Minibinder substitutions against an ArsR/SmtB family transcription factor

The target was an ArsR/SmtB family transcription factor from Spirosoma sp. KNUC1025, possibly a single domain of the protein. Its site was a largely hydrophobic, helical surface, formed by segments near both ends of the chain and edged with polar residues. All structures and binding effects described here were computed, and none was measured.

Target sequence: MSSPLKDVKVGKTAALLKSIAHPIRLRILLALTKKSGITVSALQGQLQVELTQLSRYLKLMAGQGILRRRRKGNEIYYSIANDALQKALTVFIAQQE

Starting binder, 94 residues: SEEERKRKEELRKRAVELQFKAAEKVAEMSEEEIAEKLEKADVSEEILIKALVGLAFVLMGLADEETAAKQIAAMGKSEKDLEELIEVYESLLQ

The predicted pose of the binder on its target:
């Protein structure tokens, strides 16, 4: 009998792979790895992606539990929700130099 | 020691080889198929995520063989870490 926690972890990581192996979503993750808590407008400036398209990806990834969404005043901020994911991305970015 | 360094180098080369093979295969797999194969790997969540991030970089063309070797060396410092990375990639290849 599989542990409920193990089954959830495996399914979640398979969905994670399919989500991050995507041109725009990976670029979002890399930007958020370098600086947590970035506004949508600041992220748009970094990625030069259409605002509507960027917003859709951010909402999708937040709904998947990959990103955390927070409102502060008139701005919406995003950060990576999974600590292990952020740590792994940090290691990989350091090797890109 | 020299013996430990040689063993780790062998494991790193193996892990890089398997990572590229696994990336080629997972490019054709559904989410459900990937999950089924990953159930065979008995590794920590941290290692699993590291392995999958590595696969994503290869799939997206962000890592050539040299870059992947550096990334694997950075994320798998111990023989155990490297062996677990290999187990993940082998599970995807079965």

At the start, the binder's helix 3 lay across the target's Leu17, Ile20, Leu26 and Phe92. Helix 2 faced the target's N-terminal segment around Ala14, and helix 4 met its Phe92, Gln95 and Gln96. Each design was built on and compared with the best so far, called the reference, which was initially the starting binder.

1. L38Y + G54Y was predicted to destabilize the complex severely. The binder's Leu38 in helix 2 had only grazed the target's Val10 and Thr13, and Gly54 in helix 3 its Phe92. No reliable bound arrangement emerged with the tyrosines, so one or both rings may have been too large.

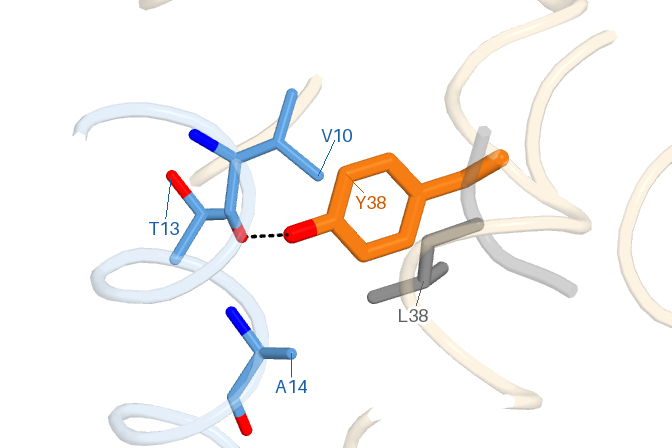
L38Y near Val10, Thr13 and Ala14, with the old side chain in gray, the new one in orange and target residues in blue. Here and below, any dashes link polar atoms that lie close in one sampled model; only those that persist from model to model count as bonds in the text.

2. L38I + F57L was predicted to be damaging. Ile38 settled against the target's Val10, but in helix 3, Leu57 kept only Phe92 of the phenylalanine's partners, losing Gln96. The binder's Leu62 and Gln71 also lost hydrogen bonds to the target, suggesting that the aromatic ring had supported this end of the interface.

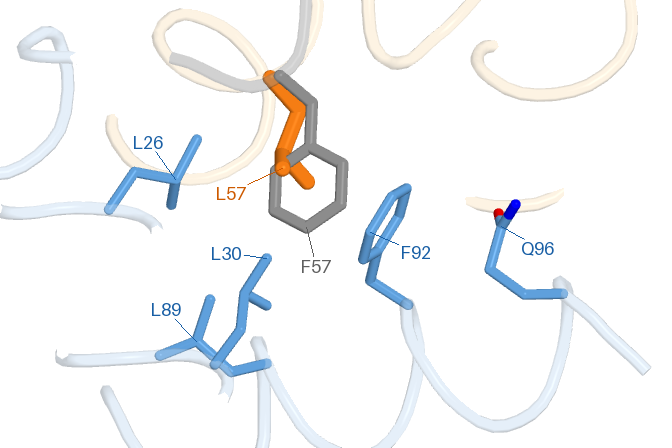
F57L among the target's Leu26, Leu30, Leu89, Phe92 and Gln96.

3. For M29F + K70F, the prediction was a destabilized complex. Loop residue 29 still bonded to the target's Lys18 through the backbone, and residue 70 in helix 4 still just brushed its Gln95. Neither ring found new packing, while the binder's Gln71 lost its hydrogen bond to the target's Phe92 backbone.

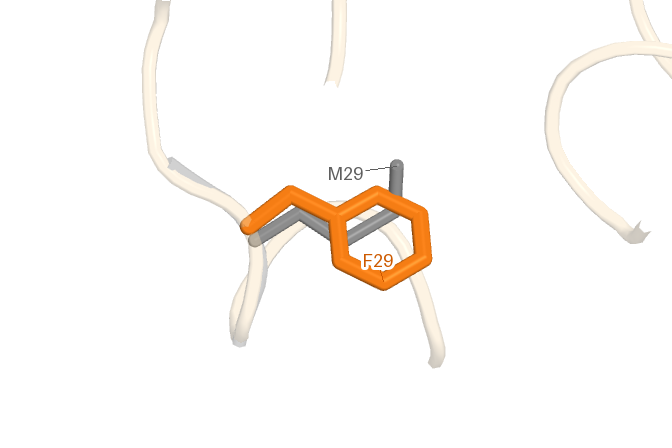
M29F, with no target residue near enough to be drawn.

4. L38S + A74L was predicted to destabilize the complex. Leu74 in helix 4 added the target's Val91 to the existing Gln95 contact, whereas Ser38 only skimmed its Thr13. The binder's Met29, Glu31 and Ile34 each lost a contact, so removing the leucine may have unsettled helix 2, outweighing gains elsewhere.

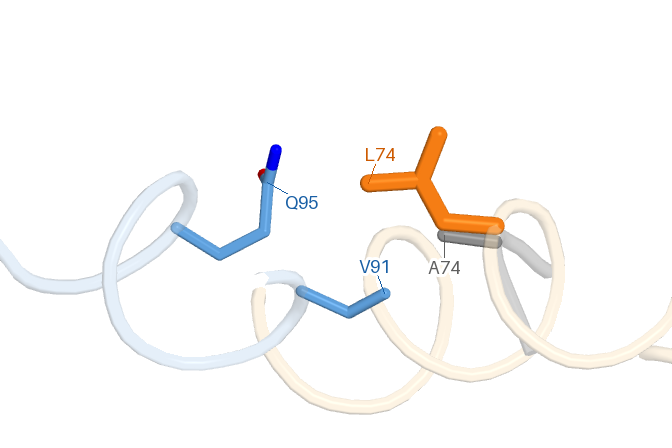
A74L beside the target's Val91 and Gln95.

5. L18A + A56T was predicted to be advantageous and became the reference. Residue 18, in the binder's helix 1, had no persistent target contact in either form. In helix 3, Thr56 kept the alanine's contacts with the target's Ile20 and Ala21 and also reached Leu26. That packing may have helped, but an indirect effect of Ala18 was also possible.

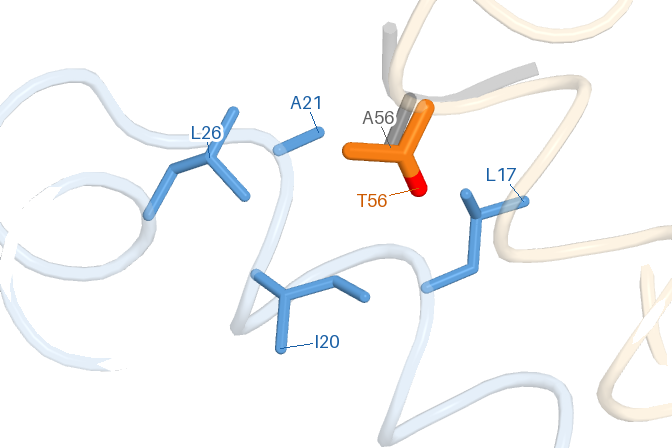
A56T facing the target's Leu17, Ile20, Ala21 and Leu26.

6. I34T + V53I was predicted to be highly damaging. Ile34 in helix 2 had covered the target's Ala14, Leu17 and Lys18; the smaller, more polar threonine retained only Leu17. Ile53 in helix 3 added the target's Leu85 to Ala88, Leu89 and Phe92, but the binder's Glu45 and Leu48 lost contact with its Lys9. Lost hydrophobic coverage at 34 was a plausible cause, as was crowding at 53.

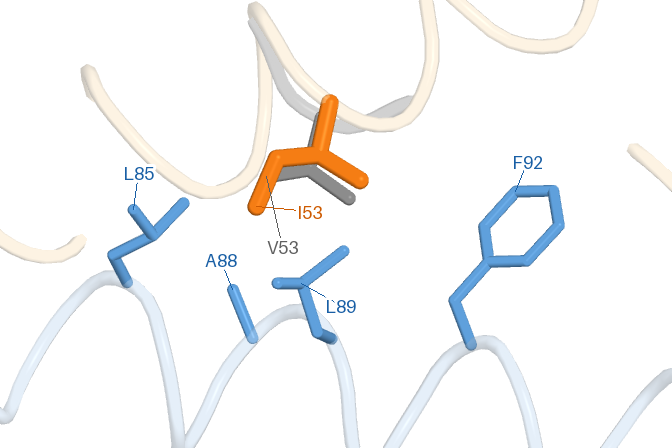
V53I against the target's Leu85, Ala88, Leu89 and Phe92.

7. E39K + F57A was predicted to destabilize the complex. Glu39 in helix 2 had hydrogen-bonded to the target's Ser2 and Lys6 but sat near the like-charged Asp7. Lys39 traded those bonds for a salt bridge to Asp7 and contact with Val10. Ala57, however, lost the target's Gln96, and the binder's Gln71 lost its backbone partner, as in design 2. Removing the ring probably cost more than any gain from charge reversal.

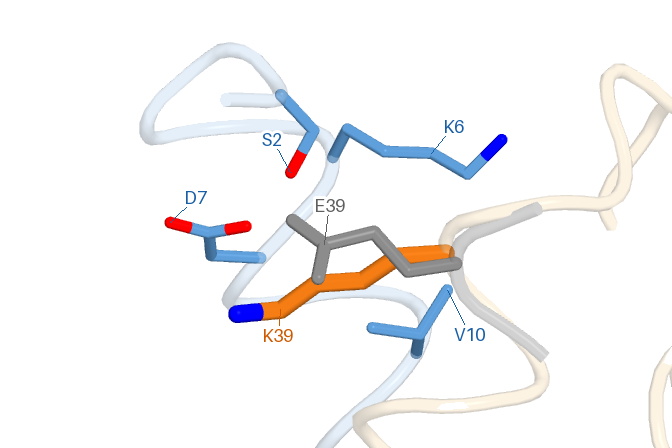
E39K near the target's Ser2, Lys6, Asp7 and Val10.

8. A large destabilization was predicted for A35L + M75Q. Ala35 in helix 2 had lightly touched the target's Val10, Gly11 and Ala14, and leucine pressed against Val10. In helix 4, Gln75 kept methionine's contact with the target's Phe92, added Val91 and hydrogen-bonded to the Ala88 backbone. These gains did not explain the result, though a partly buried amide could have been costly.

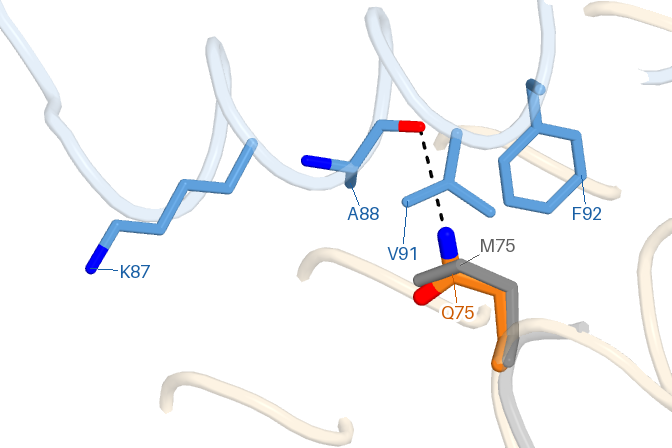
M75Q beside the target's Lys87, Ala88, Val91 and Phe92.

9. E39R + M60A was predicted to stabilize the complex and was carried forward as the reference. Arg39 replaced the likely repulsion from the target's Asp7 with a salt bridge and lay against Val10. Ala60 in helix 3 kept the target's His22 and Pro23 but gave up Ala21 and Leu26, and the binder's Phe57 now reached Leu26. Charge pairing, closer seating of the helix, or both could have been responsible.

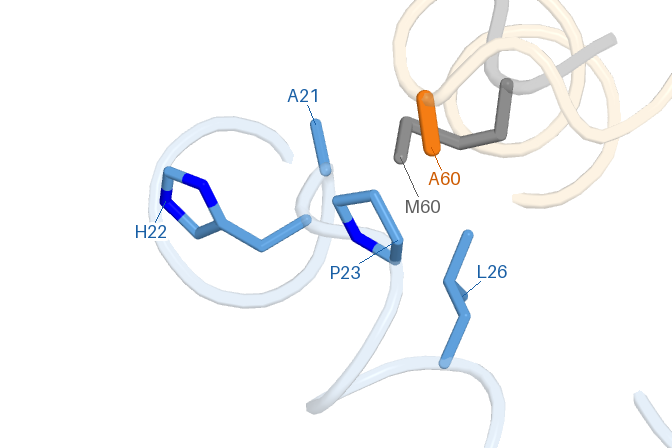
M60A next to the target's Ala21, His22, Pro23 and Leu26.

10. E31D + K70P was predicted to be damaging. In helix 2, the shorter Asp31 exchanged glutamate's packing against the target's Ala14 and Ala15 for a salt bridge with Lys18. Pro70 remained marginal to the target's Gln95, but proline lacks a backbone amide hydrogen and may have strained helix 4.

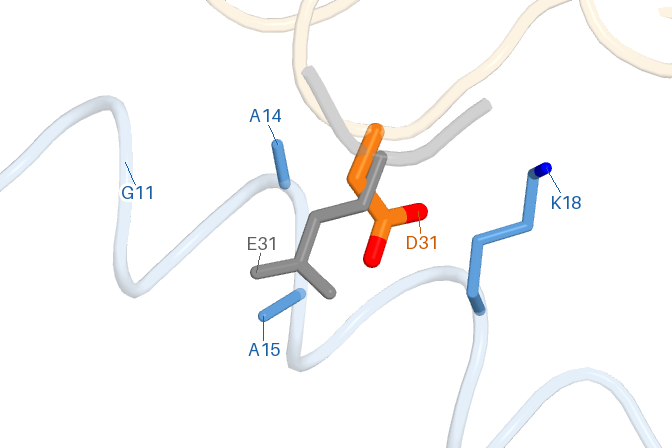
E31D near the target's Gly11, Ala14, Ala15 and Lys18.

11. A35I + L48K was predicted to destabilize the complex greatly. Ala35 had sat close to the target's Val10, Gly11 and Ala14, and Leu48 in helix 3 had rested against its Thr13. The model could not place this binder with confidence. Branched bulk at 35 or a charge replacing the nonpolar leucine might have disrupted the fit.

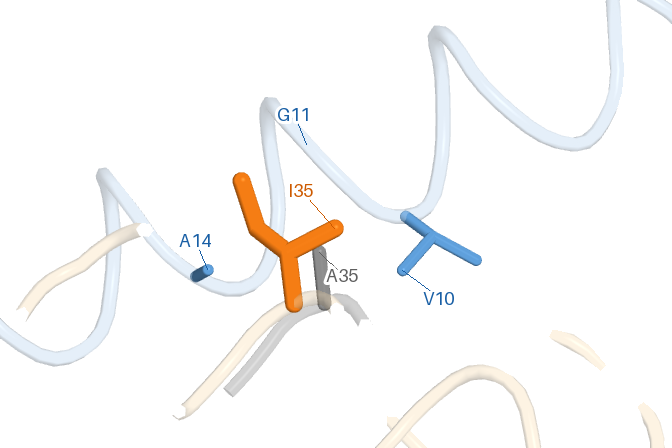
A35I beside the target's Val10, Gly11 and Ala14.

12. G54D + Q71H came out as strongly damaging in the prediction. His71 preserved glutamine's packing with the target's Phe92 and Gln95 and added a hydrogen bond to Gln96. Asp54, like glycine, hardly reached Phe92, but the binder's Val53 and Met75 both lost that ring. A carboxylate beside this hydrophobic patch may have disturbed it.

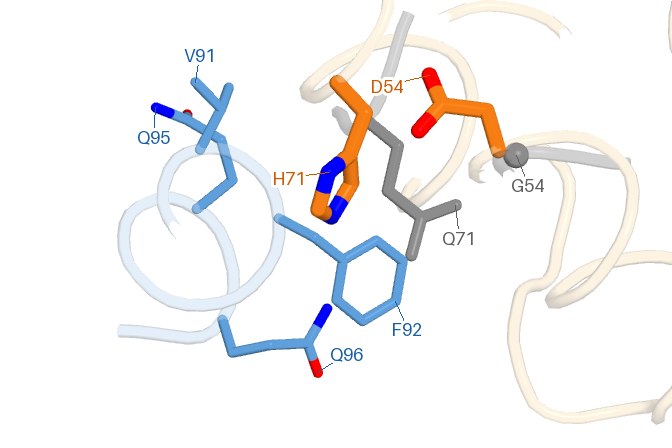
Q71H and G54D around the target's Val91, Phe92, Gln95 and Gln96.

13. E45D + T56A was predicted to stabilize the complex, making it the new reference. In helix 3, Glu45 had only brushed the target's Lys9, whereas Asp45 lay against it and formed a salt bridge. The restored Ala56 lost the target's Leu17 but kept Ile20, Ala21 and Leu26, and the binder's Leu52 regained Leu17. Threonine was thus unnecessary for reaching Leu26 here, and the shorter acid may have positioned its charge better.

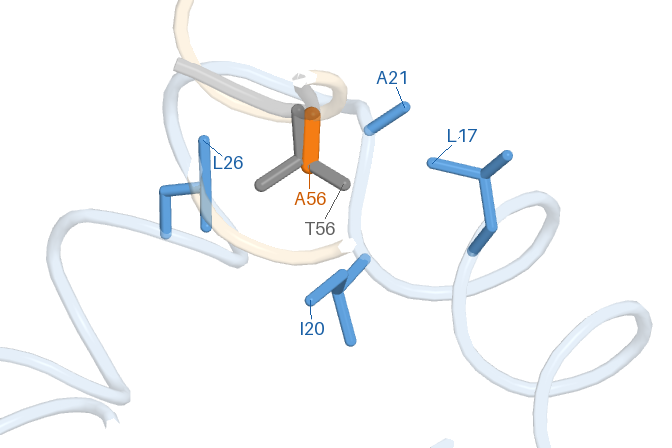
T56A facing the target's Leu17, Ile20, Ala21 and Leu26.

14. With A41V + K50Y, the complex was predicted to be destabilized. Loop residue 41 kept its backbone hydrogen bond to the target's Lys6, and Tyr50 in helix 3 met its Ala88 just as lysine had. The binder's Glu46 gained a salt bridge to the target's Lys87, but Ile49, Ala56 and Leu62 each lost packing, suggesting a small shift of the helix.

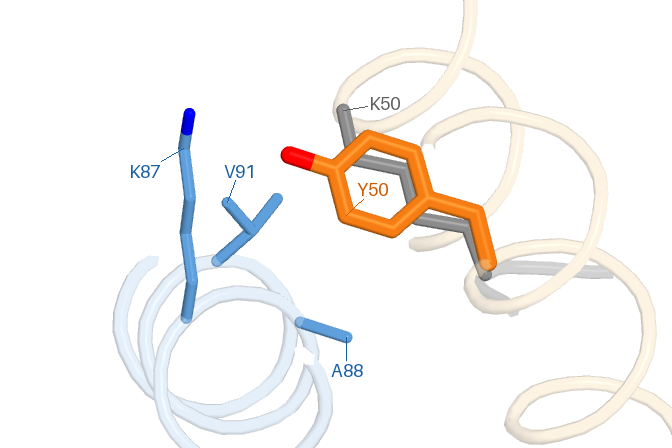
K50Y near the target's Lys87, Ala88 and Val91.

15. A35L + A60G was predicted to be damaging. Leu35 simply retained the contact alanine now made with the target's Val10. Gly60 lost firm contact with its His22 and Pro23, and the binder's Ala56 slipped off Leu26. The methyl group at 60 probably supplied useful packing, and glycine also tends to weaken helices.

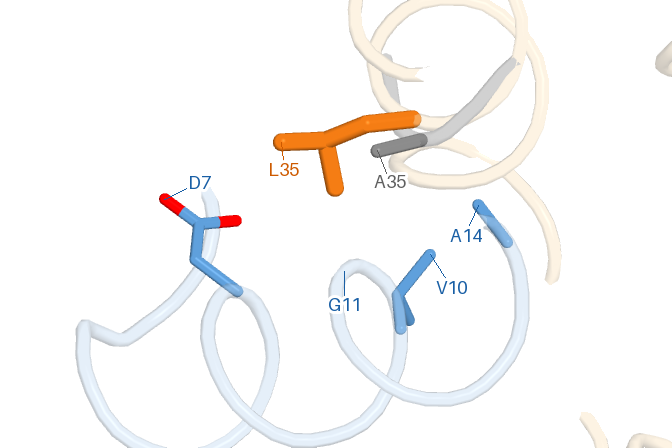
A35L beside the target's Asp7, Val10, Gly11 and Ala14.

16. A35Q + L62W was predicted to destabilize the complex markedly. Gln35 kept the target's Val10, added Gly11 and hydrogen-bonded to the Asp7 backbone. In the loop after helix 3, Trp62 extended leucine's contacts with the target's Pro23 and Leu26 to Arg27 and Leu30. Yet the binder's Ile49, Ala56 and Ala60 each lost a partner, as though the added bulk had propped helix 3 away.

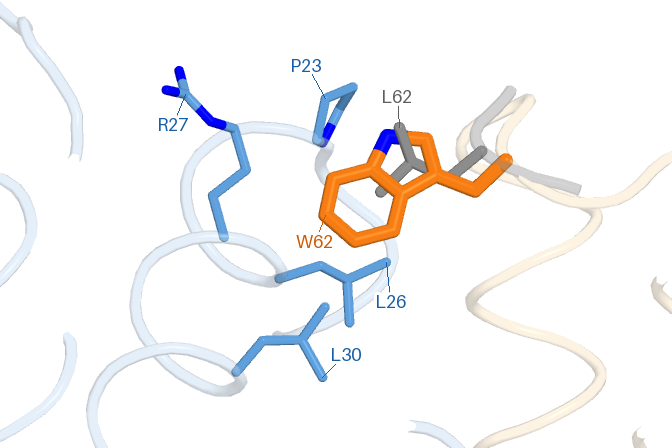
L62W against the target's Pro23, Leu26, Arg27 and Leu30.

17. A56V + L62V was predicted to be very damaging. Val56 met the same target residues as alanine, Ile20, Ala21 and Leu26, while the shorter Val62 lost Pro23 and scarcely reached Leu26. The binder's Ile49 and Lys50 also left the target's Ala88. Since the similarly shaped threonine had been accommodated at 56 earlier, shortening residue 62 was the likelier cause, though this was not isolated.

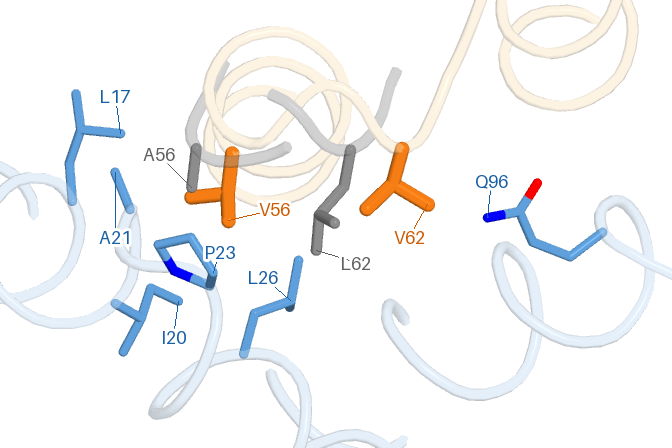
A56V and L62V near the target's Leu17, Ile20, Ala21, Pro23, Leu26 and Gln96.

Design 13 was the best overall, carrying L18A + E39R + E45D + M60A, with position 56 back to alanine. It was predicted to be far more favorable than the start, with a confidently modelled interface.

Final binder: SEEERKRKEELRKRAVEAQFKAAEKVAEMSEEEIAEKLRKADVSDEILIKALVGLAFVLAGLADEETAAKQIAAMGKSEKDLEELIEVYESLLQ

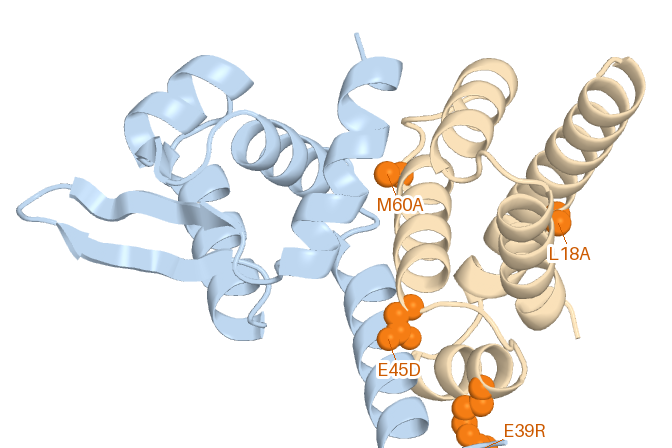
The final complex, with the target in pale blue, the binder in pale orange and the side chains that differ from the start as orange spheres.

Because substitutions came in pairs, the preferences at single positions remained inferences. The predictions favored a continuous hydrophobic face on the binder: Ile34, Leu48, Leu52, Leu55 and Leu59 over the target's Thr13, Leu17 and Ala21; Ile49 against its Leu16 and Leu85; and Val53, the aromatic Phe57 and Met75 around its Phe92. Leucine at 62 suited the target's Pro23 and Leu26, since designs with a larger or smaller residue there were both predicted to suffer badly.

Where the helices approached closely, the predictions favored small side chains, with alanine at binder positions 35, 56 and 60 and glycine at 54. At the rim they favored complementary charges, the binder's Arg39 opposite the target's Asp7 and its Asp45 opposite Lys9. They argued against bulk at 35, bulk or charge at 54, polar replacements at 34, 48 and 75, removing the ring at 57, and introducing glycine at 60 or proline at 70. New contacts often accompanied a worse prediction, especially when existing packing was lost.